# Editing a minibinder against a receiver domain protein

The starting design is an 88-residue helical minibinder that lays its first helix across a strand and a helix of its target, a cyclic-phosphate processing Receiver domain-containing protein from a marine sediment metagenome. All structures and binding outcomes here are computed, and none has been measured.

Target sequence: MLVFILEDDPVRMEKFIRELSCDEIHHVETVDAGKELLLKNKYDLLLLDHDLGGEQMVDSWKQNTGYQLAKFIPKTQNKDTPCITHTCNPAGADNILSVLPHAIKVPFPSLNIAAIGEFVEQHKQGM

Starting binder sequence: MSERKMELFRLLGRFILMFGLNGEISASEEQLKIFLKELKEFIEEEEKPDEEFEAIFEEFREAASNGELNSELFKKLKKAFQKKFKKQ

On the binder's helix 1, L17 sits among target I84, I104, V106, L111, I116 and F119, with binder F9, R10, R14 and I16 making contacts nearby. The following loop hydrogen bonds to target S110 and N112, while helix 4 reaches target E118 and Q122. Residues numbered above 100 always belong to the target. Each candidate applies its edits to the running best, initially this starting design.

## I16Y/L21N

Binder I16 rests against target E118, F119 and Q122, while L21, in the loop, only grazes E118. With tyrosine and asparagine in their places, predicted affinity is about level, and the running best stays. Y16 keeps E118 and Q122 but loses F119, suggesting that a ring fits here without adding much.

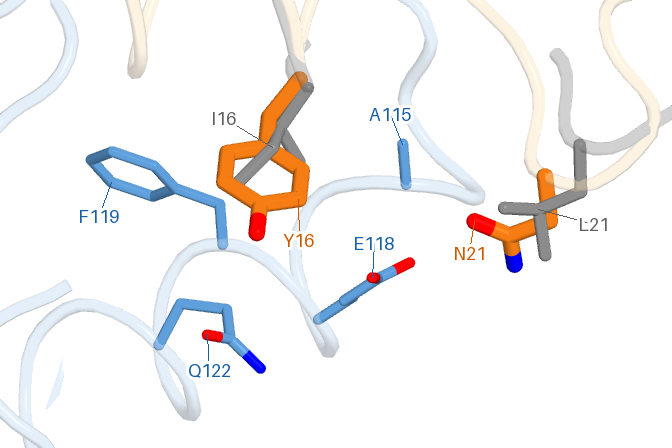
I16Y/L21N is shown with old side chains in gray, new ones in orange, and target A115, E118, F119 and Q122 in blue. The close-ups each come from a single predicted structure, whose polar contacts are dashed; only those that persist from model to model count as bonds in the text.

## L12A/F85V

These edits shrink L12, which touches target Q122, and helix 4's F85, which touches G126. The candidate is predicted to bind worse. A12 hardly reaches Q122 and V85 has no steady partner, so lost contact at the interface's edge is a likely cause.

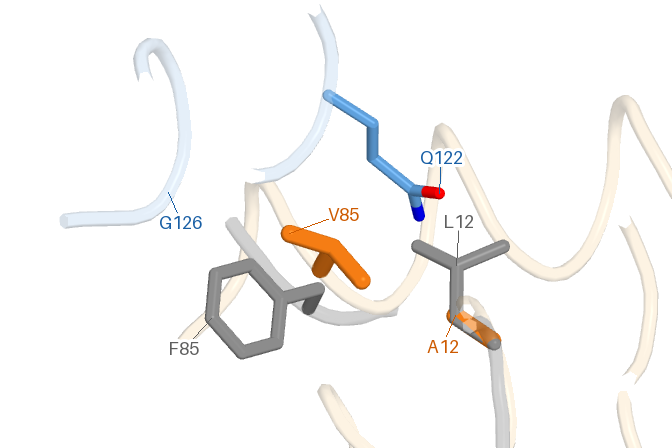
L12A/F85V appears beside target Q122 and G126.

## R10S/R14K

Both arginines lie against target I104, and R10 also hydrogen bonds to the P101 backbone. With serine and lysine, predicted affinity falls. K14 still meets I104, but S10 only brushes it and loses the hydrogen bond, probably because serine is too short.

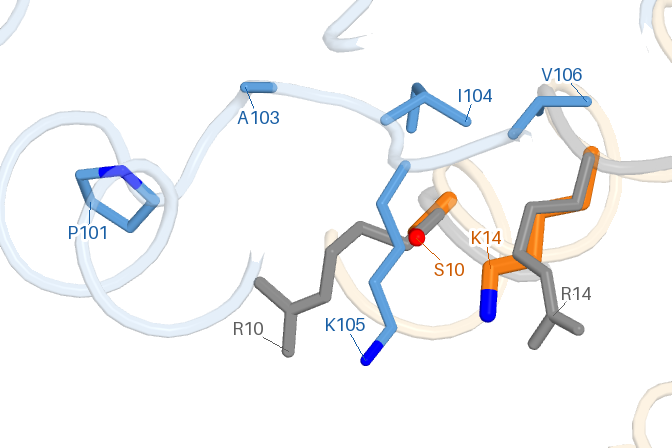
R10S/R14K is drawn with target P101, I104 and K105.

## F9L/K78S

Leucine replaces F9, which contacts target H123 and M127, and serine replaces K78, the salt-bridge partner of E118. This candidate is inferior by the score. L9 merely skims G126, and S78 makes no lasting contact. Losing the ring, the charge pair or both could explain the result.

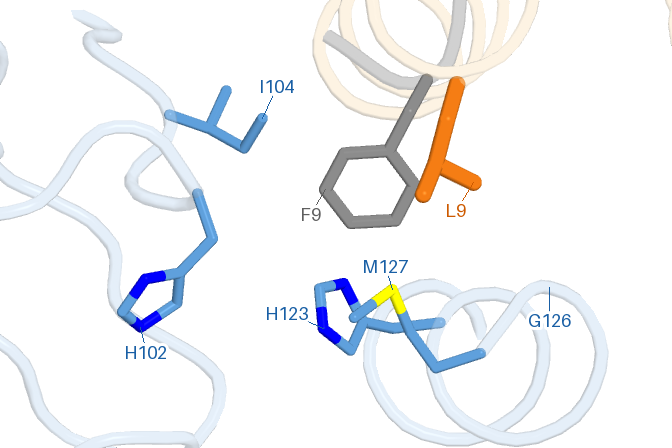
F9L is shown near target H123, G126 and M127.

## L17Y/A27T

Tyrosine takes L17's place in the target's hydrophobic patch, and threonine replaces A27, a loop residue grazing S110. Predicted affinity falls sharply. The binder cannot be placed reliably, so its new contacts are unknown. Tyrosine may be too bulky for the patch, though A27T could contribute.

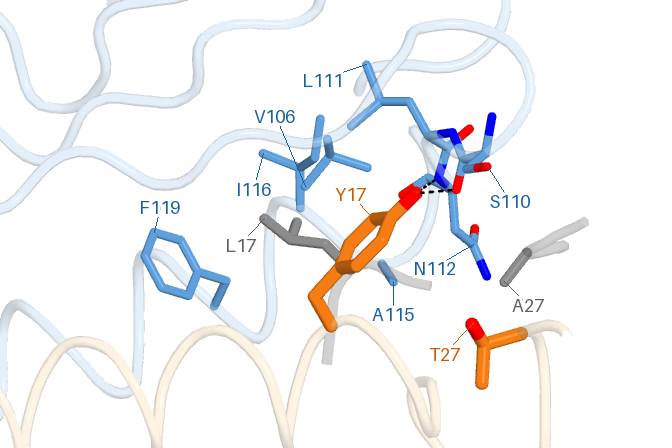
L17Y/A27T appears with target V106, S110, L111 and F119.

## L12R/R14H/A27V

Before these edits, L12 meets target Q122, R14 meets I104, and A27 lightly touches S110. The candidate is predicted to bind far worse. R12 gains hydrogen bonds to Q122 and H14 retains I104, but V27 has no steady contact, and binder S26, S28 and Q31 each lose an interaction. The new bonds may not make up for a loosened loop.

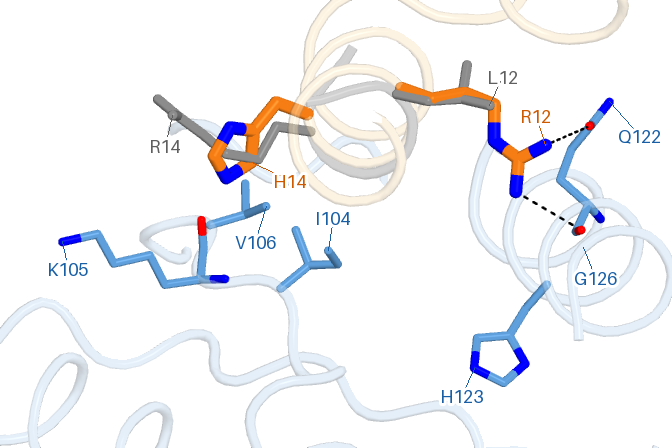
L12R/R14H is drawn with target I104, Q122 and H123.

## R14I/F85H

Isoleucine replaces R14 beside target I104, and histidine replaces F85 beside G126. Predicted affinity is much lower. Both new residues make only glancing contact, and binder Q82 loses its hydrogen bond to Q122. A short, branched side chain at position 14 may reach the target strand poorly.

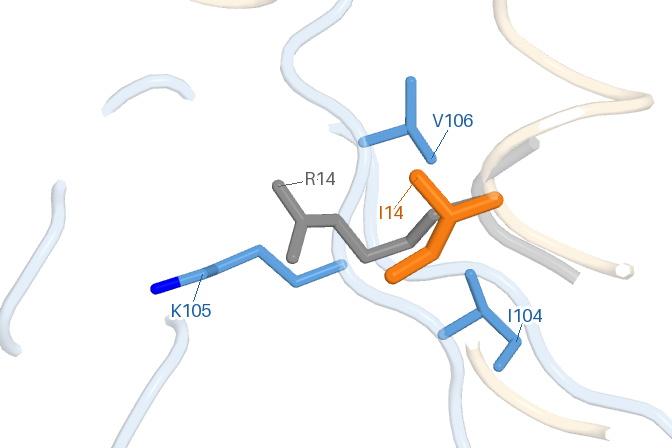
R14I is shown beside target I104, K105 and V106.

## I16Y/L17E

Tyrosine again replaces I16, which lies against the target helix, while glutamate replaces L17 in the hydrophobic patch. The candidate is far inferior by the score, and no dependable bound arrangement emerges. Since I16Y is tolerated alongside L21N, the likelier cause is the cost of burying glutamate's charge.

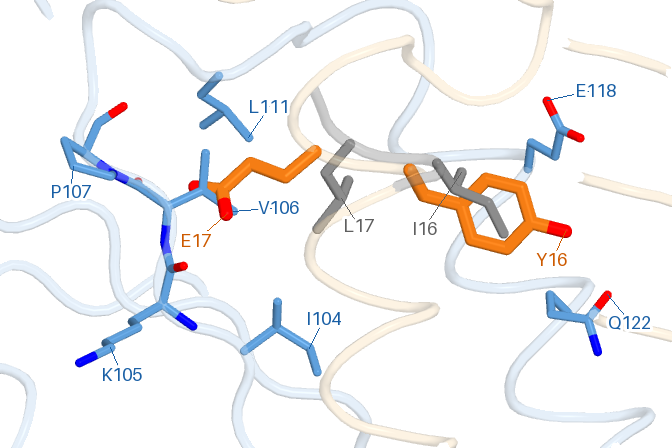
I16Y/L17E, laid onto the earlier design's pose, appears with target I104, V106, L111, E118 and Q122.

## L17R/S26G

Here the patch-filling L17 becomes arginine, and S26, which hydrogen bonds to target N112, becomes glycine. Predicted affinity falls steeply, and the binder's placement is uncertain. A positive charge probably suits the nonpolar patch no better than a negative one, and glycine may also slacken the loop.

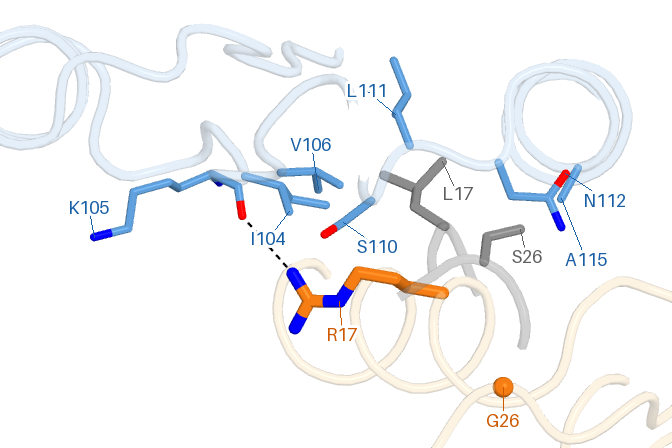
L17R/S26G is drawn with target V106, L111 and N112.

## F9S/L17Y

Serine removes F9's ring from target H123 and M127, while tyrosine replaces the central L17. This candidate is predicted to bind much worse, with no trustworthy pose to inspect. Every replacement of L17 shares this result despite different companion edits, which points to the leucine as an anchor.

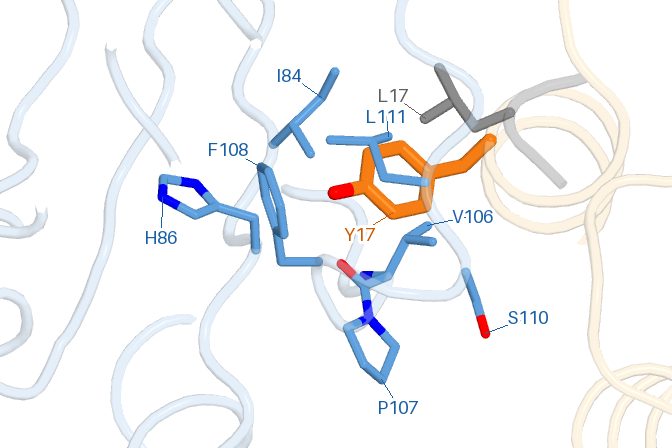
L17Y, laid onto the earlier design's pose, is shown with target I84, V106 and L111.

## L21P/Q82K

Proline replaces L21, which skims target E118, and lysine replaces Q82, which hydrogen bonds to Q122. Predicted affinity rises, and this becomes the running best. P21 settles against A114, while K82 forms a salt bridge with E118 and still touches Q122. The added charge pair, a stiffer loop or both may help.

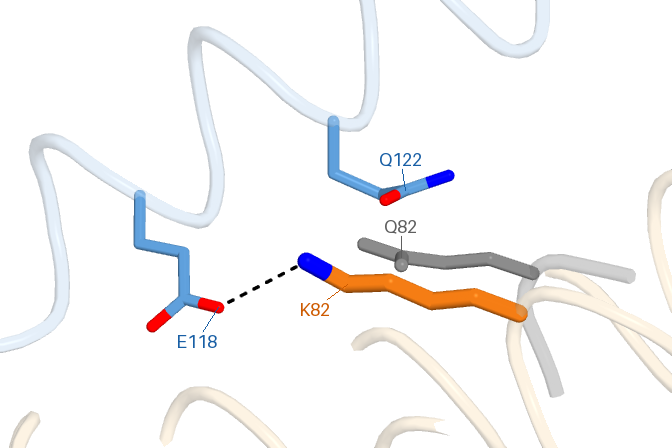
Q82K appears beside target E118 and Q122.

## M6Q/R14I

In the new running best, helix 1's M6 touches target H102 and R14 touches I104. With glutamine and isoleucine there, predicted affinity is far lower. Q6 finds no steady partner, I14 scarcely reaches I104, and binder R10 loses its bond to P101. A second large loss involving R14I casts suspicion on it, although neither candidate isolates it.

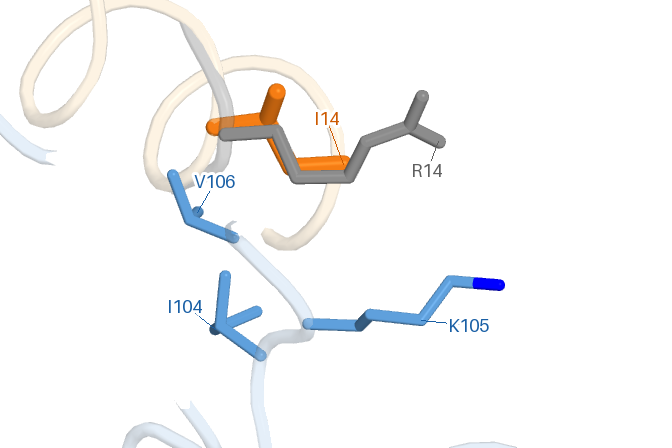
R14I is drawn against target I104, K105 and V106.

## F9Q/G20Q

Glutamines replace F9, now resting on target H102 and H123, and G20, a loop residue brushing N112. The result is far inferior by the score. Q9 hydrogen bonds to the H123 backbone and Q20 still only brushes N112, while binder L17 loses I104 and S26 trades its bond to N112 for one to S110. Removing the ring may cost packing, and replacing glycine may distort the loop.

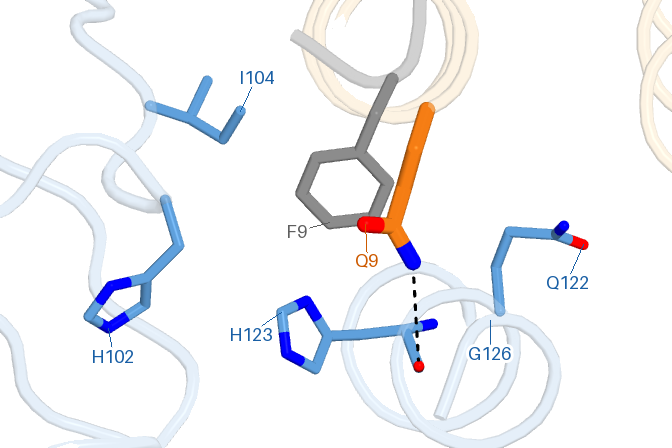
F9Q is shown with target H102, I104 and H123.

## F9W/K82I

Tryptophan replaces F9 at target H102 and H123, and isoleucine replaces K82, which pairs with E118. The candidate is predicted to bind better and becomes the running best. W9 hydrogen bonds to the H102 backbone and spreads across H102, I104, F119, Q122, H123 and M127, while I82 keeps only Q122. The larger ring plausibly outweighs the lost salt bridge.

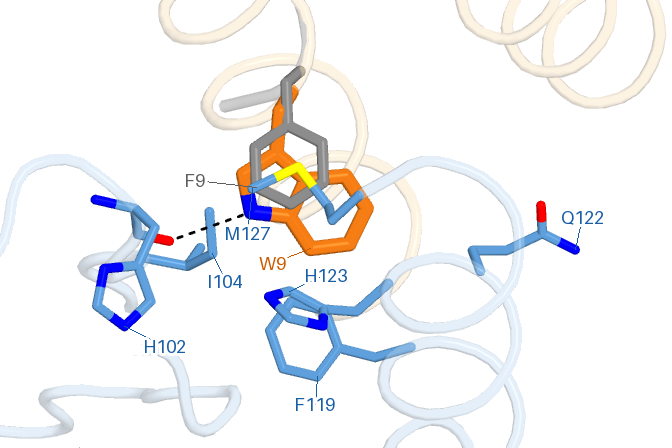
F9W appears among target H102, I104, F119, Q122, H123 and M127.

## W9R/R10K/I16L

These edits change the broadly contacting W9, the R10 that meets target P101 and I104, and the I16 that lies against the target helix. Predicted affinity is lower. R9 touches only M127, K10 keeps the P101 bond but loses I104, and L16 makes only faint contacts. Thinner packing along helix 1 is the likely reason.

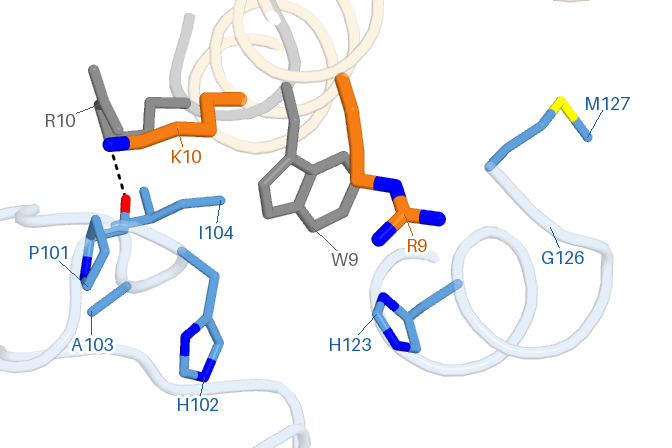
W9R/R10K is drawn with target P101, H102, I104 and M127.

## I16L/K78Y

Leucine replaces I16, which contacts target E118, F119 and Q122, and tyrosine replaces K78, which pairs with E118. The candidate is predicted to bind far worse. L16 now meets A115 and F119, and Y78 only grazes E118. Leucine's different branching may fit this helix poorly, and no new bond at position 78 replaces the salt bridge.

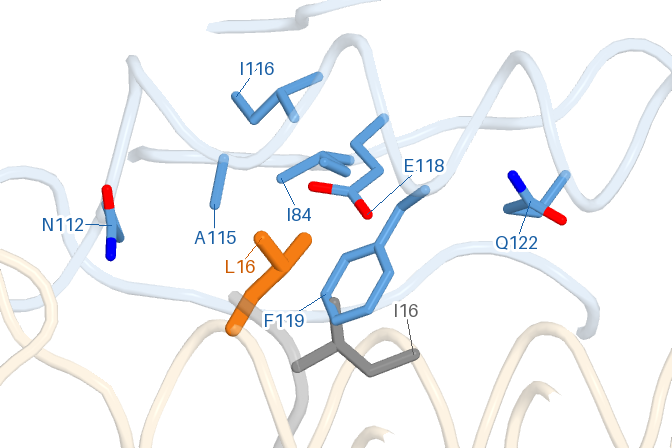
I16L is shown with target A115, E118, F119 and Q122.

## W9R/R14Q/K78Y

Arginine replaces W9 in its broad site around target H102, glutamine replaces R14 at I104, and tyrosine replaces K78 at E118. Predicted affinity is higher, making this the running best. R9 hydrogen bonds to the H102 backbone and touches M127, Q14 bonds to the K105 backbone, and Y78 bonds to E118 and Q122.

W9R and K78Y each appear earlier in a losing candidate, both times with I16L and without these bonds. Keeping I16 may let them seat properly, or R14Q may supply the gain; the candidates do not separate these possibilities.

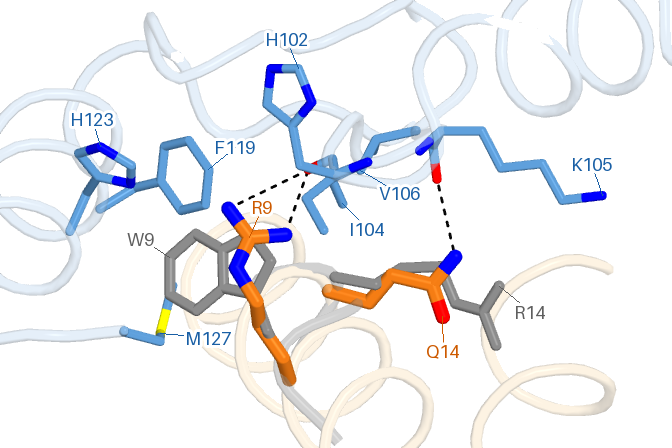
W9R/R14Q appears with target H102, I104, K105 and M127.

## The final design and what the target wants

The overall best carries F9R/R14Q/L21P/K78Y/Q82I relative to the start. It is predicted to bind far better than the starting design, and its interface is modelled with confidence.

Final binder sequence: MSERKMELRRLLGQFILMFGPNGEISASEEQLKIFLKELKEFIEEEEKPDEEFEAIFEEFREAASNGELNSELFKKLYKAFIKKFKKQ

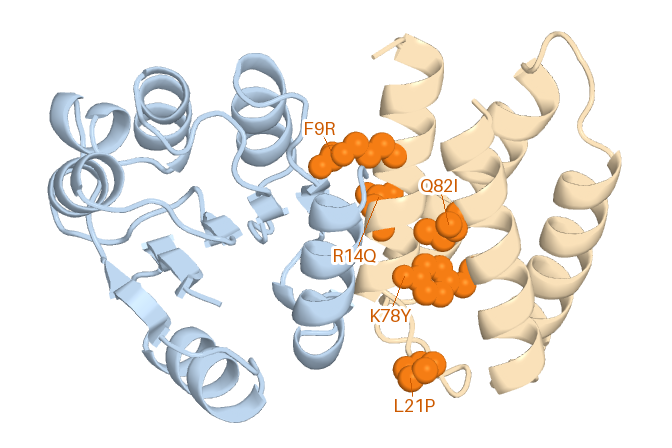
The whole final complex shows the target in pale blue and the binder in pale orange, with side chains that differ from the start as orange spheres.

Because every candidate combines edits, preferences at single positions are inferences. Above all, the predictions favor leucine at binder position 17, in the target's hydrophobic patch, with isoleucine at 16 against the target helix; tyrosine at 16 appears tolerable. Around this core they favor side chains that hydrogen bond to the backbone in and beside the target's strand: tryptophan or, in the right setting, arginine at 9, and glutamine at 14. Arginine at 10 maintains contact with target I104.

On helix 4, the predictions favor a partner for target E118 at position 78, either lysine or a hydrogen-bonding tyrosine, with lysine or isoleucine at 82 against Q122. The binder's loop accepts proline at 21 and fares best with its contacts to target S110 and N112 intact. The predictions argue against charge or tyrosine at 17, leucine at 16, isoleucine at 14, and trimming positions 9, 10, 12 or 85 to small side chains.